Reshaping a nanobody against a conserved membrane family protein of Mycobacteroides abscessus

A phenylalanine on a beta strand is the most distinctive residue of the site considered here, offering an aromatic ring amid aliphatic, charged and loop residues. It belongs to a conserved membrane family protein from Mycobacteroides abscessus, and the binder facing it is a nanobody. All structures and binding effects below are computed rather than measured, and they may be mistaken.

The target, which may be one domain of the protein: MSPKGAPKLPSFAPKHVVYMVFGESAGTGTLTYLDVDSRPHRVDFTTLPWTHEEVTTRTSMLANLMAQSTGDELGCRIIVNGEVRDEQVQSREQGSVACKVKSA

The starting nanobody: QVQLQESGGGLVQTGGSLRLSCKASGRIYLIVTMAWSRQAPGKQREFVASIRWFSGKTYYSGSVKGRFTVSRDNAKETVYLQMNDLKPEDSAVYYCAASKRLSRRFRLDLADYWGRGTQVTVSS

Residues are numbered sequentially along each chain, not by an antibody scheme. In the starting model, Tyr29 and Ile31 of the binder's CDR1 loop form backbone hydrogen bonds to target Arg77. Tyr29 also rests against target Ile79 and Gly82, and binder Val32 against the phenylalanine, Phe22. In CDR2, Arg52 forms a salt bridge with target Glu73, and Phe54 lies on target Glu87. In CDR3, Arg101 meets target Leu48 and Pro49, while Leu102 contacts target Phe22, Gly23 and Glu73 and shares a backbone hydrogen bond with Gly23.

The first mutant is L102K+S103K, and its predicted effect on binding is strongly detrimental. The binder can no longer be placed with confidence. Ser103 only grazes target Glu24, so the likelier cause is the exchange of leucine for a charged side chain beside target Phe22, although the swaps are not tested separately.

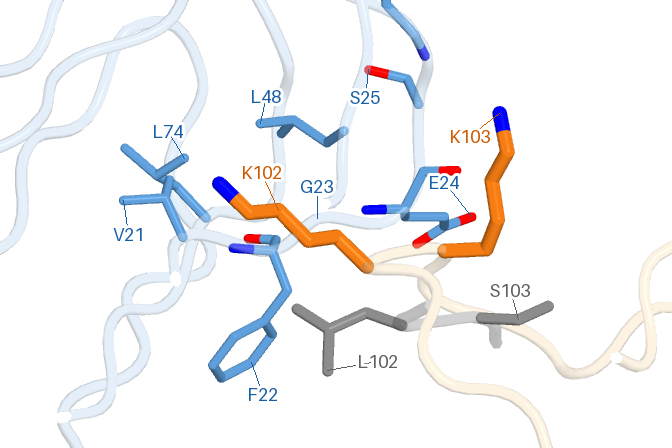
L102K+S103K laid onto the earlier pose near target Phe22, Gly23 and Glu24, with old side chains gray, new ones orange and target residues blue. Only one of the repeated predictions is pictured each time, with dashes for its possible hydrogen bonds; the text goes by what most predictions agree on, which may be fewer bonds.

R52Y+L102P leaves the modelled hold on the target far looser than that of the starting design. No reliable pose emerges. Tyrosine lacks the charge that pairs with target Glu73, and proline, with its constrained backbone and missing amide hydrogen, may be unable to keep the bond to target Gly23.

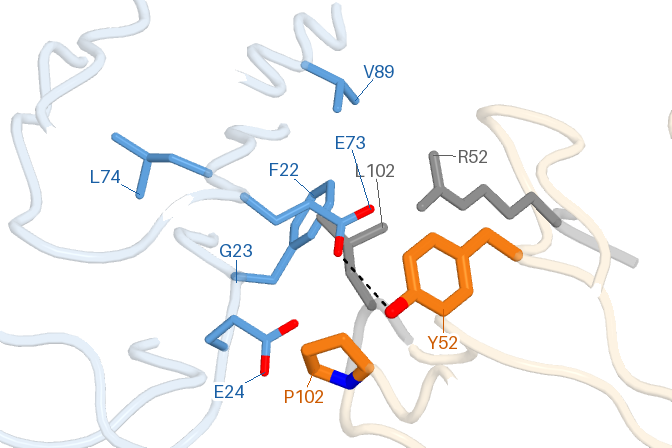
R52Y+L102P, shown with target Phe22, Gly23 and Glu73.

The binder bearing V32E+L102H is predicted to stick far worse than the starting design. Both original side chains touch target Phe22, and both replacements are more polar. The mutant has no dependable placement, so the loss of nonpolar cover for that ring is only a plausible explanation.

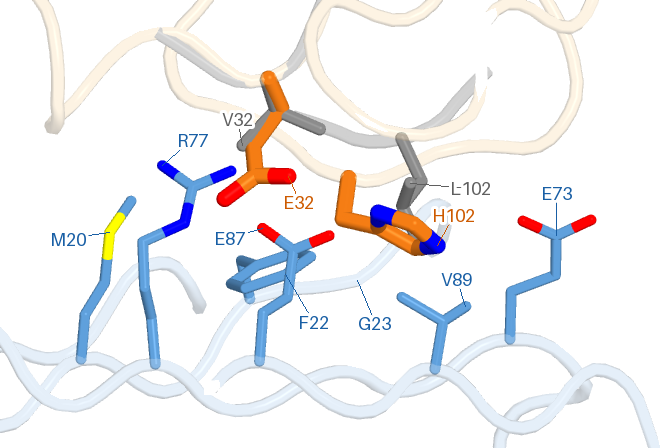
V32E+L102H laid onto the earlier pose, with target Met20, Phe22 and Glu73.

Predicted binding under Y29V+F54M is roughly preserved. Val29 keeps the backbone bond to target Arg77, which needs no particular side chain, along with the packing on Ile79 and Gly82. Met54 stays on target Glu87, and both new residues reach Val84. Binder Leu102 gains target Leu74 and Val89 but loses its backbone bond, and binder Arg104 pairs with target Glu73. Neither swap is kept.

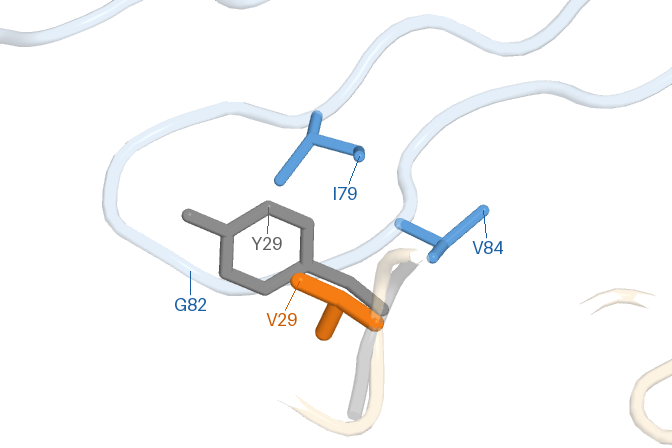
Y29V beside target Ile79, Gly82 and Val84.

For K100L+R101Y, the prediction is improved binding. Lys100 only brushes the target, whereas Leu100 settles against its Pro49. Tyr101 gives up the arginine's hydrogen bond to the target Leu48 backbone but lies across Ser25 and Pro49, and binder Leu30 gains target Met20. A proline ring offers nonpolar surface that probably suits leucine and tyrosine better than two charged residues. This pair is carried forward in the best design so far.

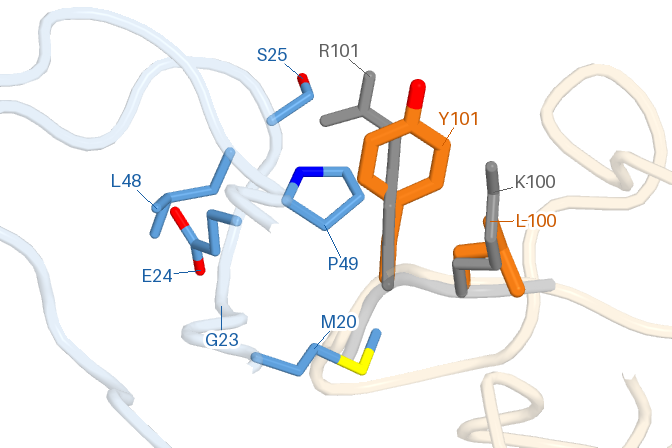
K100L+R101Y with target Met20, Ser25, Leu48 and Pro49.

The computed effect of F54L+Y101W+R104P on that design is strongly detrimental. Trp101 leaves target Pro49 to lie along Gly23, Glu24 and Ser25. Pro104 touches target Glu73 but forfeits the arginine's salt bridge to Asp72, while Leu54 keeps target Glu87 and adds Val84. The displaced ring, the lost charge or a stiffened CDR3 could each be responsible.

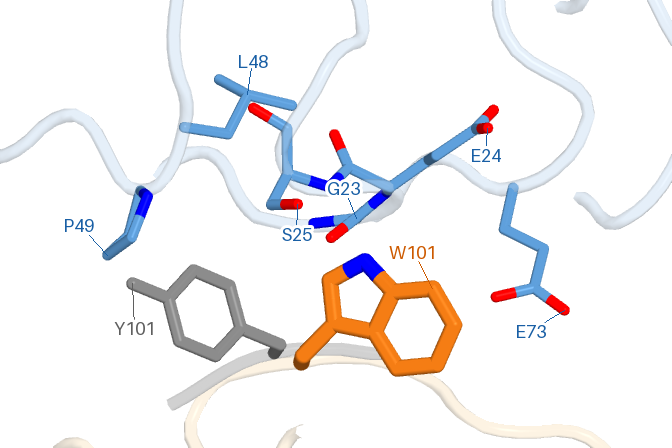
Y101W with target Gly23, Glu24, Ser25 and Pro49.

L30K+L102N leaves the predicted hold far looser than in the best design so far. There, Leu30 covers target Met20, and Leu102 nestles among target Phe22, Gly23, Glu73, Leu74 and Val89. The mutant yields no trustworthy pose, perhaps because two largely nonpolar contacts are handed to side chains that prefer water.

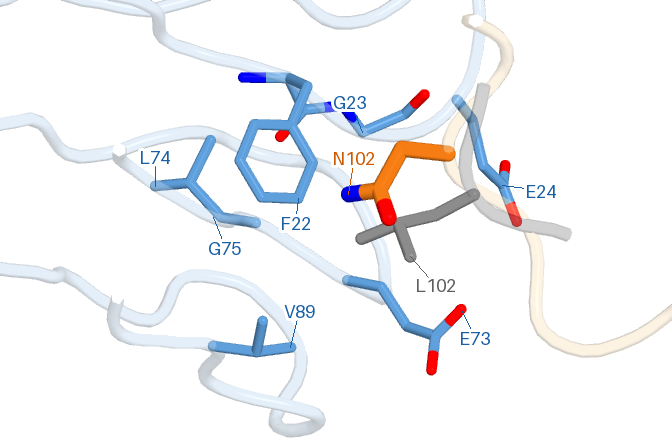
L102N laid onto the earlier pose, among target Phe22, Leu74 and Val89.

The binder bearing L100I+Y101Q is expected to stick worse than the best design so far. Ile100 still meets target Pro49, but Gln101 only skims Gly23 and Pro49, and binder Leu30 parts from target Met20. A new backbone bond between binder Leu102 and target Glu24 apparently does not make up for the lost packing.

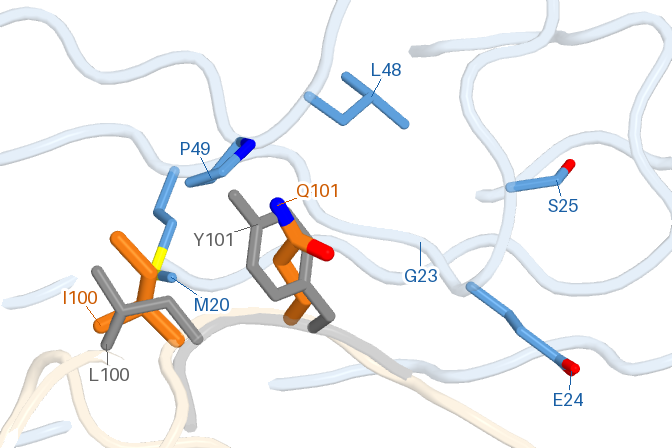
L100I+Y101Q with target Gly23, Ser25 and Pro49.

Modelled binding under L30P+Y101D is severely impaired. The position of the binder becomes uncertain, so any reason rests on the old contacts. Proline may distort CDR1 between the two residues bonded to target Arg77, and aspartate puts a small charged group where a broad ring covers target Ser25 and Pro49.

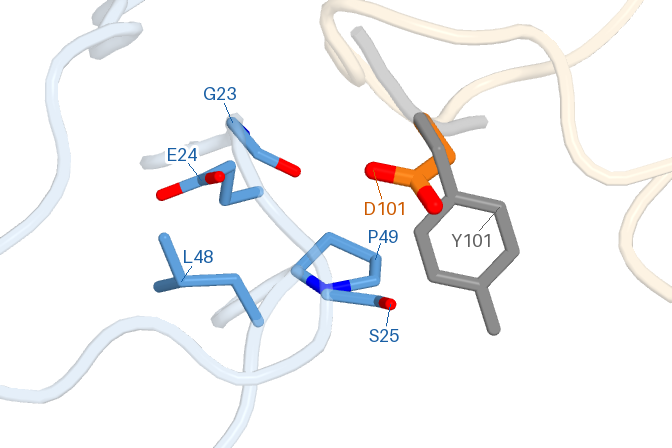
Y101D near target Glu24, Ser25 and Pro49.

For I31V+V32L+F54S, the prediction is greatly impaired binding. Locally little seems amiss: Val31 keeps its bond to target Arg77, Leu32 touches target Met20 as well as Phe22, and Ser54 hydrogen-bonds to target Arg77 and Glu87. In CDR3, however, Leu100 leaves target Pro49, Tyr101 leaves target Ser25, and Leu102 loses its backbone bond. One reading is that extra bulk at position 32 shifts the binder.

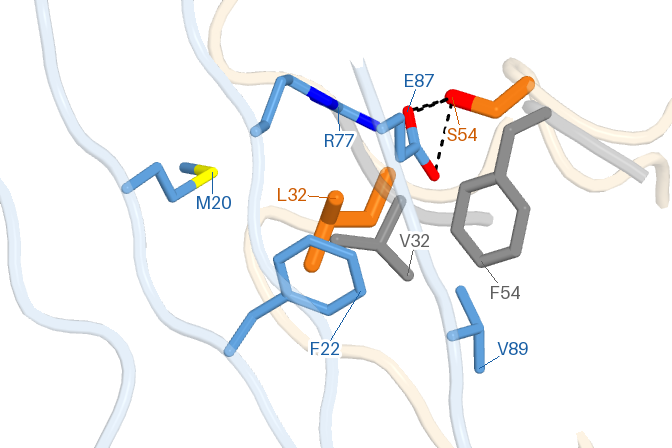
V32L+F54S with target Met20, Phe22, Arg77 and Glu87.

The predicted effect of Y29M+Y101Q is detrimental. Met29 reproduces the contacts of Tyr29, whereas Gln101 hydrogen-bonds to the target Ser25 backbone and abandons Pro49. The salt bridge from binder Arg52 and the backbone bond from Leu102 also disappear. Both mutants with Gln101 fall behind, which suggests that the ring is useful here, though neither isolates it.

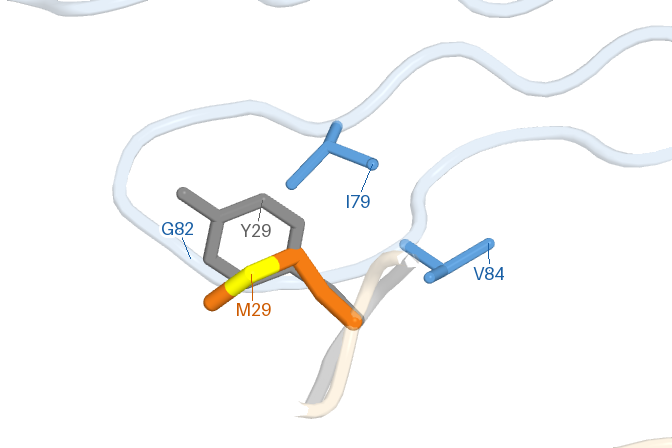
Y29M beside target Ile79, Gly82 and Val84.

F54H+L102Y leaves the computed hold much looser. His54 retains target Glu87 and adds Val84. Tyr102 still touches target Phe22, Gly23 and Glu73 but loses Leu74, Val89 and the backbone bond, and binder Leu30 and Leu100 lose their packing too. A long, flat side chain may fit poorly in the space that leucine occupies.

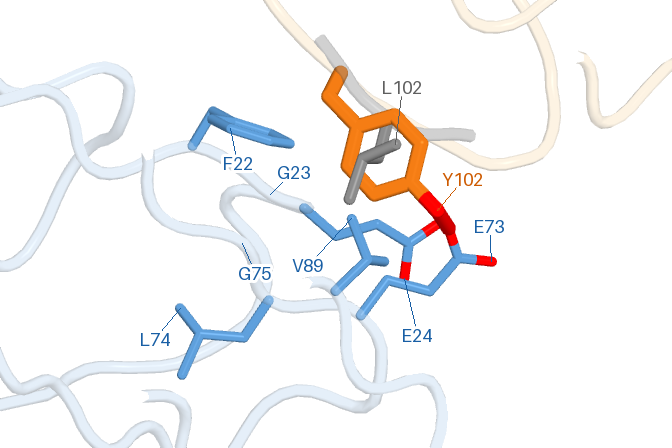
L102Y with target Phe22, Gly23, Glu73, Leu74 and Val89.

The binder bearing I31V+K57S+L102N is predicted to stick far worse than the best design so far. Val31 preserves its backbone bond, and position 57 has no lasting contact in either form. Asn102 hydrogen-bonds to target Glu73 but gives up Leu74, Val89 and the bond to Gly23, while binder Tyr101 slips off target Ser25. The polar contact seems a poor substitute for leucine's fit.

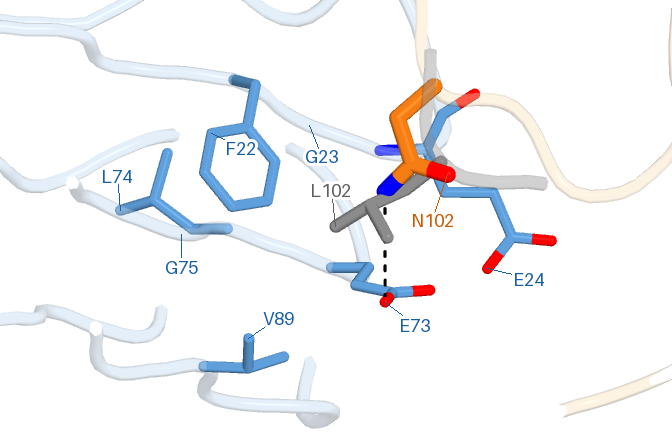
L102N with target Phe22, Gly23 and Glu73.

Predicted binding under G56S+D112N is improved. Neither position, in CDR2 and CDR3 respectively, steadily touches the target before or after, so the contacts do not explain the gain. Reduced loop flexibility or the removal of a negative charge might contribute. Both swaps join K100L+R101Y in the best design so far.

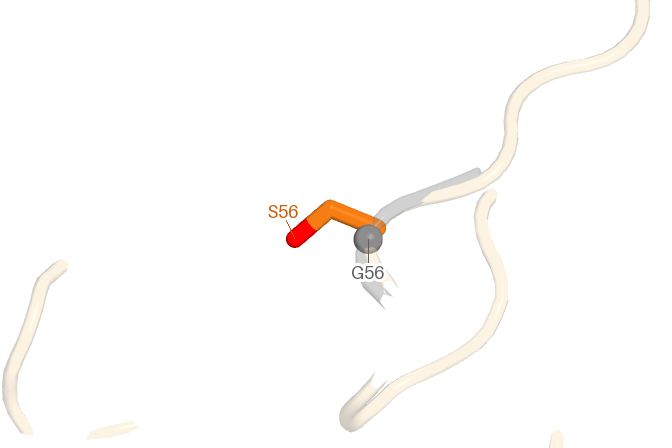
G56S, with no target residue near enough to be drawn.

For I28T+T33S+F54L, the prediction is improved binding. Positions 28 and 33 of CDR1 make no stable contact in either form, and Leu54 meets the same target residues as Phe54, namely Arg77, Val84 and Glu87. In this comparison binder Leu102 picks up target Val89, and binder Arg52 loses its salt bridge. A subtle reseating is possible, but no single swap can be credited. All three are carried forward.

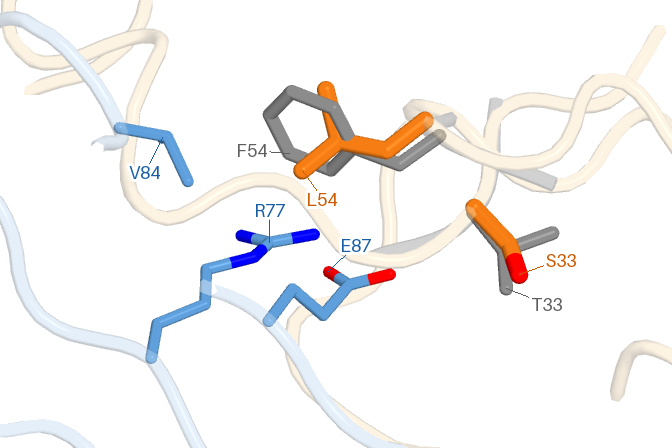
T33S+F54L with target Arg77, Val84 and Glu87.

The modelled effect of I31Q+R52F is strongly detrimental, and the binder finds no convincing placement. The old contacts hardly account for this, since Ile31 bonds to target Arg77 through its backbone and Arg52 now lacks a steady partner. Either side chain may instead help to shape the binder's own loops.

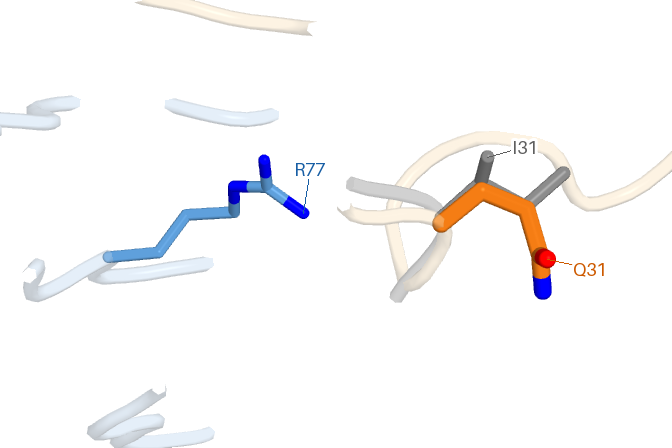
I31Q beside target Arg77.

L54F+L102N+L108F leaves the predicted hold far looser. Phe54 spreads over target Phe22, Arg77, Glu87 and Val89, the salt bridge from binder Arg52 returns, and position 108 remains without a steady contact. Asn102, however, retains only target Gly23, backbone bond included, and binder Leu30 loses target Met20. That bond alone appears insufficient without the surrounding packing.

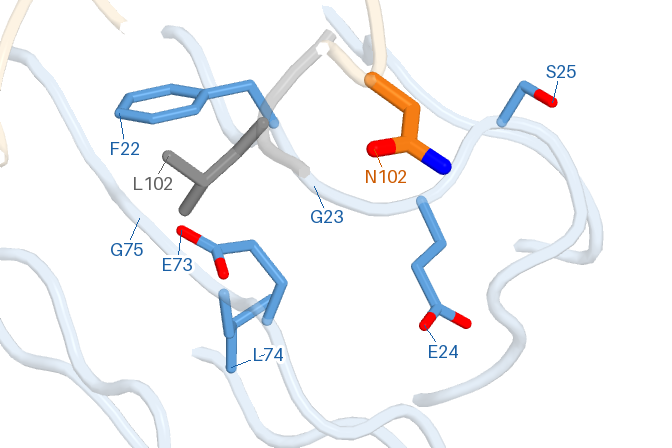
L102N near target Phe22, Gly23, Glu73 and Leu74.

The binder bearing V32L+Y101R+L102I is expected to stick far worse than the best design so far. No pose can be assigned with confidence. Both residues on target Phe22 stay hydrophobic, but one grows and the other branches closer to the backbone, so shape may matter. The simultaneous loss of the ring over target Pro49 prevents a firm attribution.

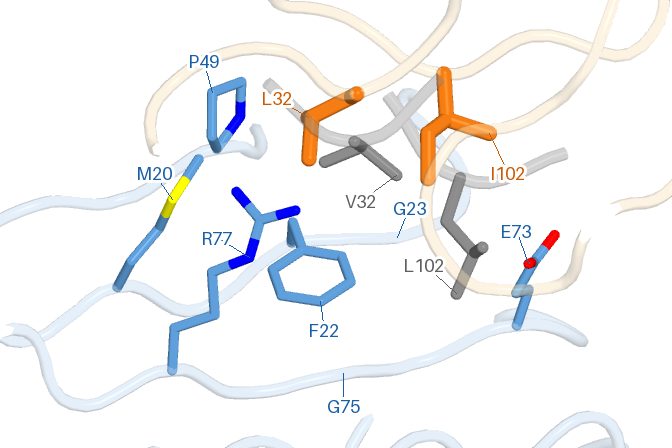
V32L+L102I with target Met20, Phe22, Gly23 and Glu73.

Computed binding under Y101F+L110H is essentially preserved. Phe101 covers target Ser25 and Pro49 just as tyrosine does, which suggests that the ring matters more than its hydroxyl. Position 110 only grazes target Ser25 with either side chain. These swaps are not adopted.

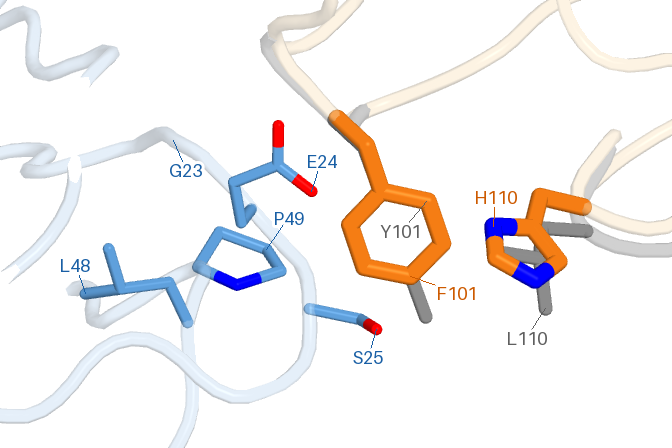
Y101F+L110H with target Ser25, Leu48 and Pro49.

The best design overall is therefore I28T+T33S+F54L+G56S+K100L+R101Y+D112N. It is predicted to bind far better than the starting nanobody, and its interface is modelled with confidence.

Its sequence: QVQLQESGGGLVQTGGSLRLSCKASGRTYLIVSMAWSRQAPGKQREFVASIRWLSSKTYYSGSVKGRFTVSRDNAKETVYLQMNDLKPEDSAVYYCAASLYLSRRFRLDLANYWGRGTQVTVSS

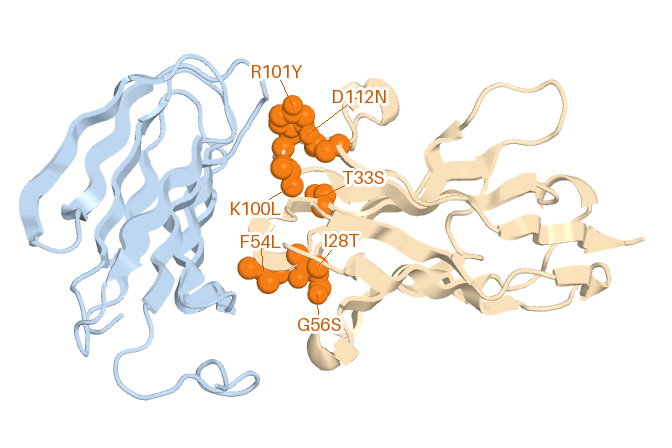
The whole final complex, with the target pale blue, the binder pale orange and side chains that differ from the start as orange spheres.

Against this target, the predictions favor closely fitted aliphatic side chains around Phe22. Binder position 102 is best served by leucine, which also reaches target Leu74 and Val89 while its backbone bonds to Gly23, and position 32 by valine. Target Pro49 is best covered by binder Leu100 together with tyrosine or phenylalanine at 101. In CDR1, the backbones of positions 29 and 31 hold target Arg77, with Leu30 between them lying on target Met20. There is some latitude at 29, which accepts tyrosine or valine, and at 54, where leucine, methionine and phenylalanine all appear in designs that fare well.

The predictions argue most consistently against replacing binder Leu102: every mutant that does so fares far worse, whether the substitute is charged, polar, aromatic, proline or even isoleucine. They also disfavor a larger or charged residue at 32, lysine or proline at 30, and glutamine, a charged residue or tryptophan at 101. Because the swaps always come in combination, each of these preferences is an inference. Taken together, they favor preserving nonpolar packing and backbone hydrogen bonds over adding side-chain hydrogen bonds or keeping the salt bridge to target Glu73.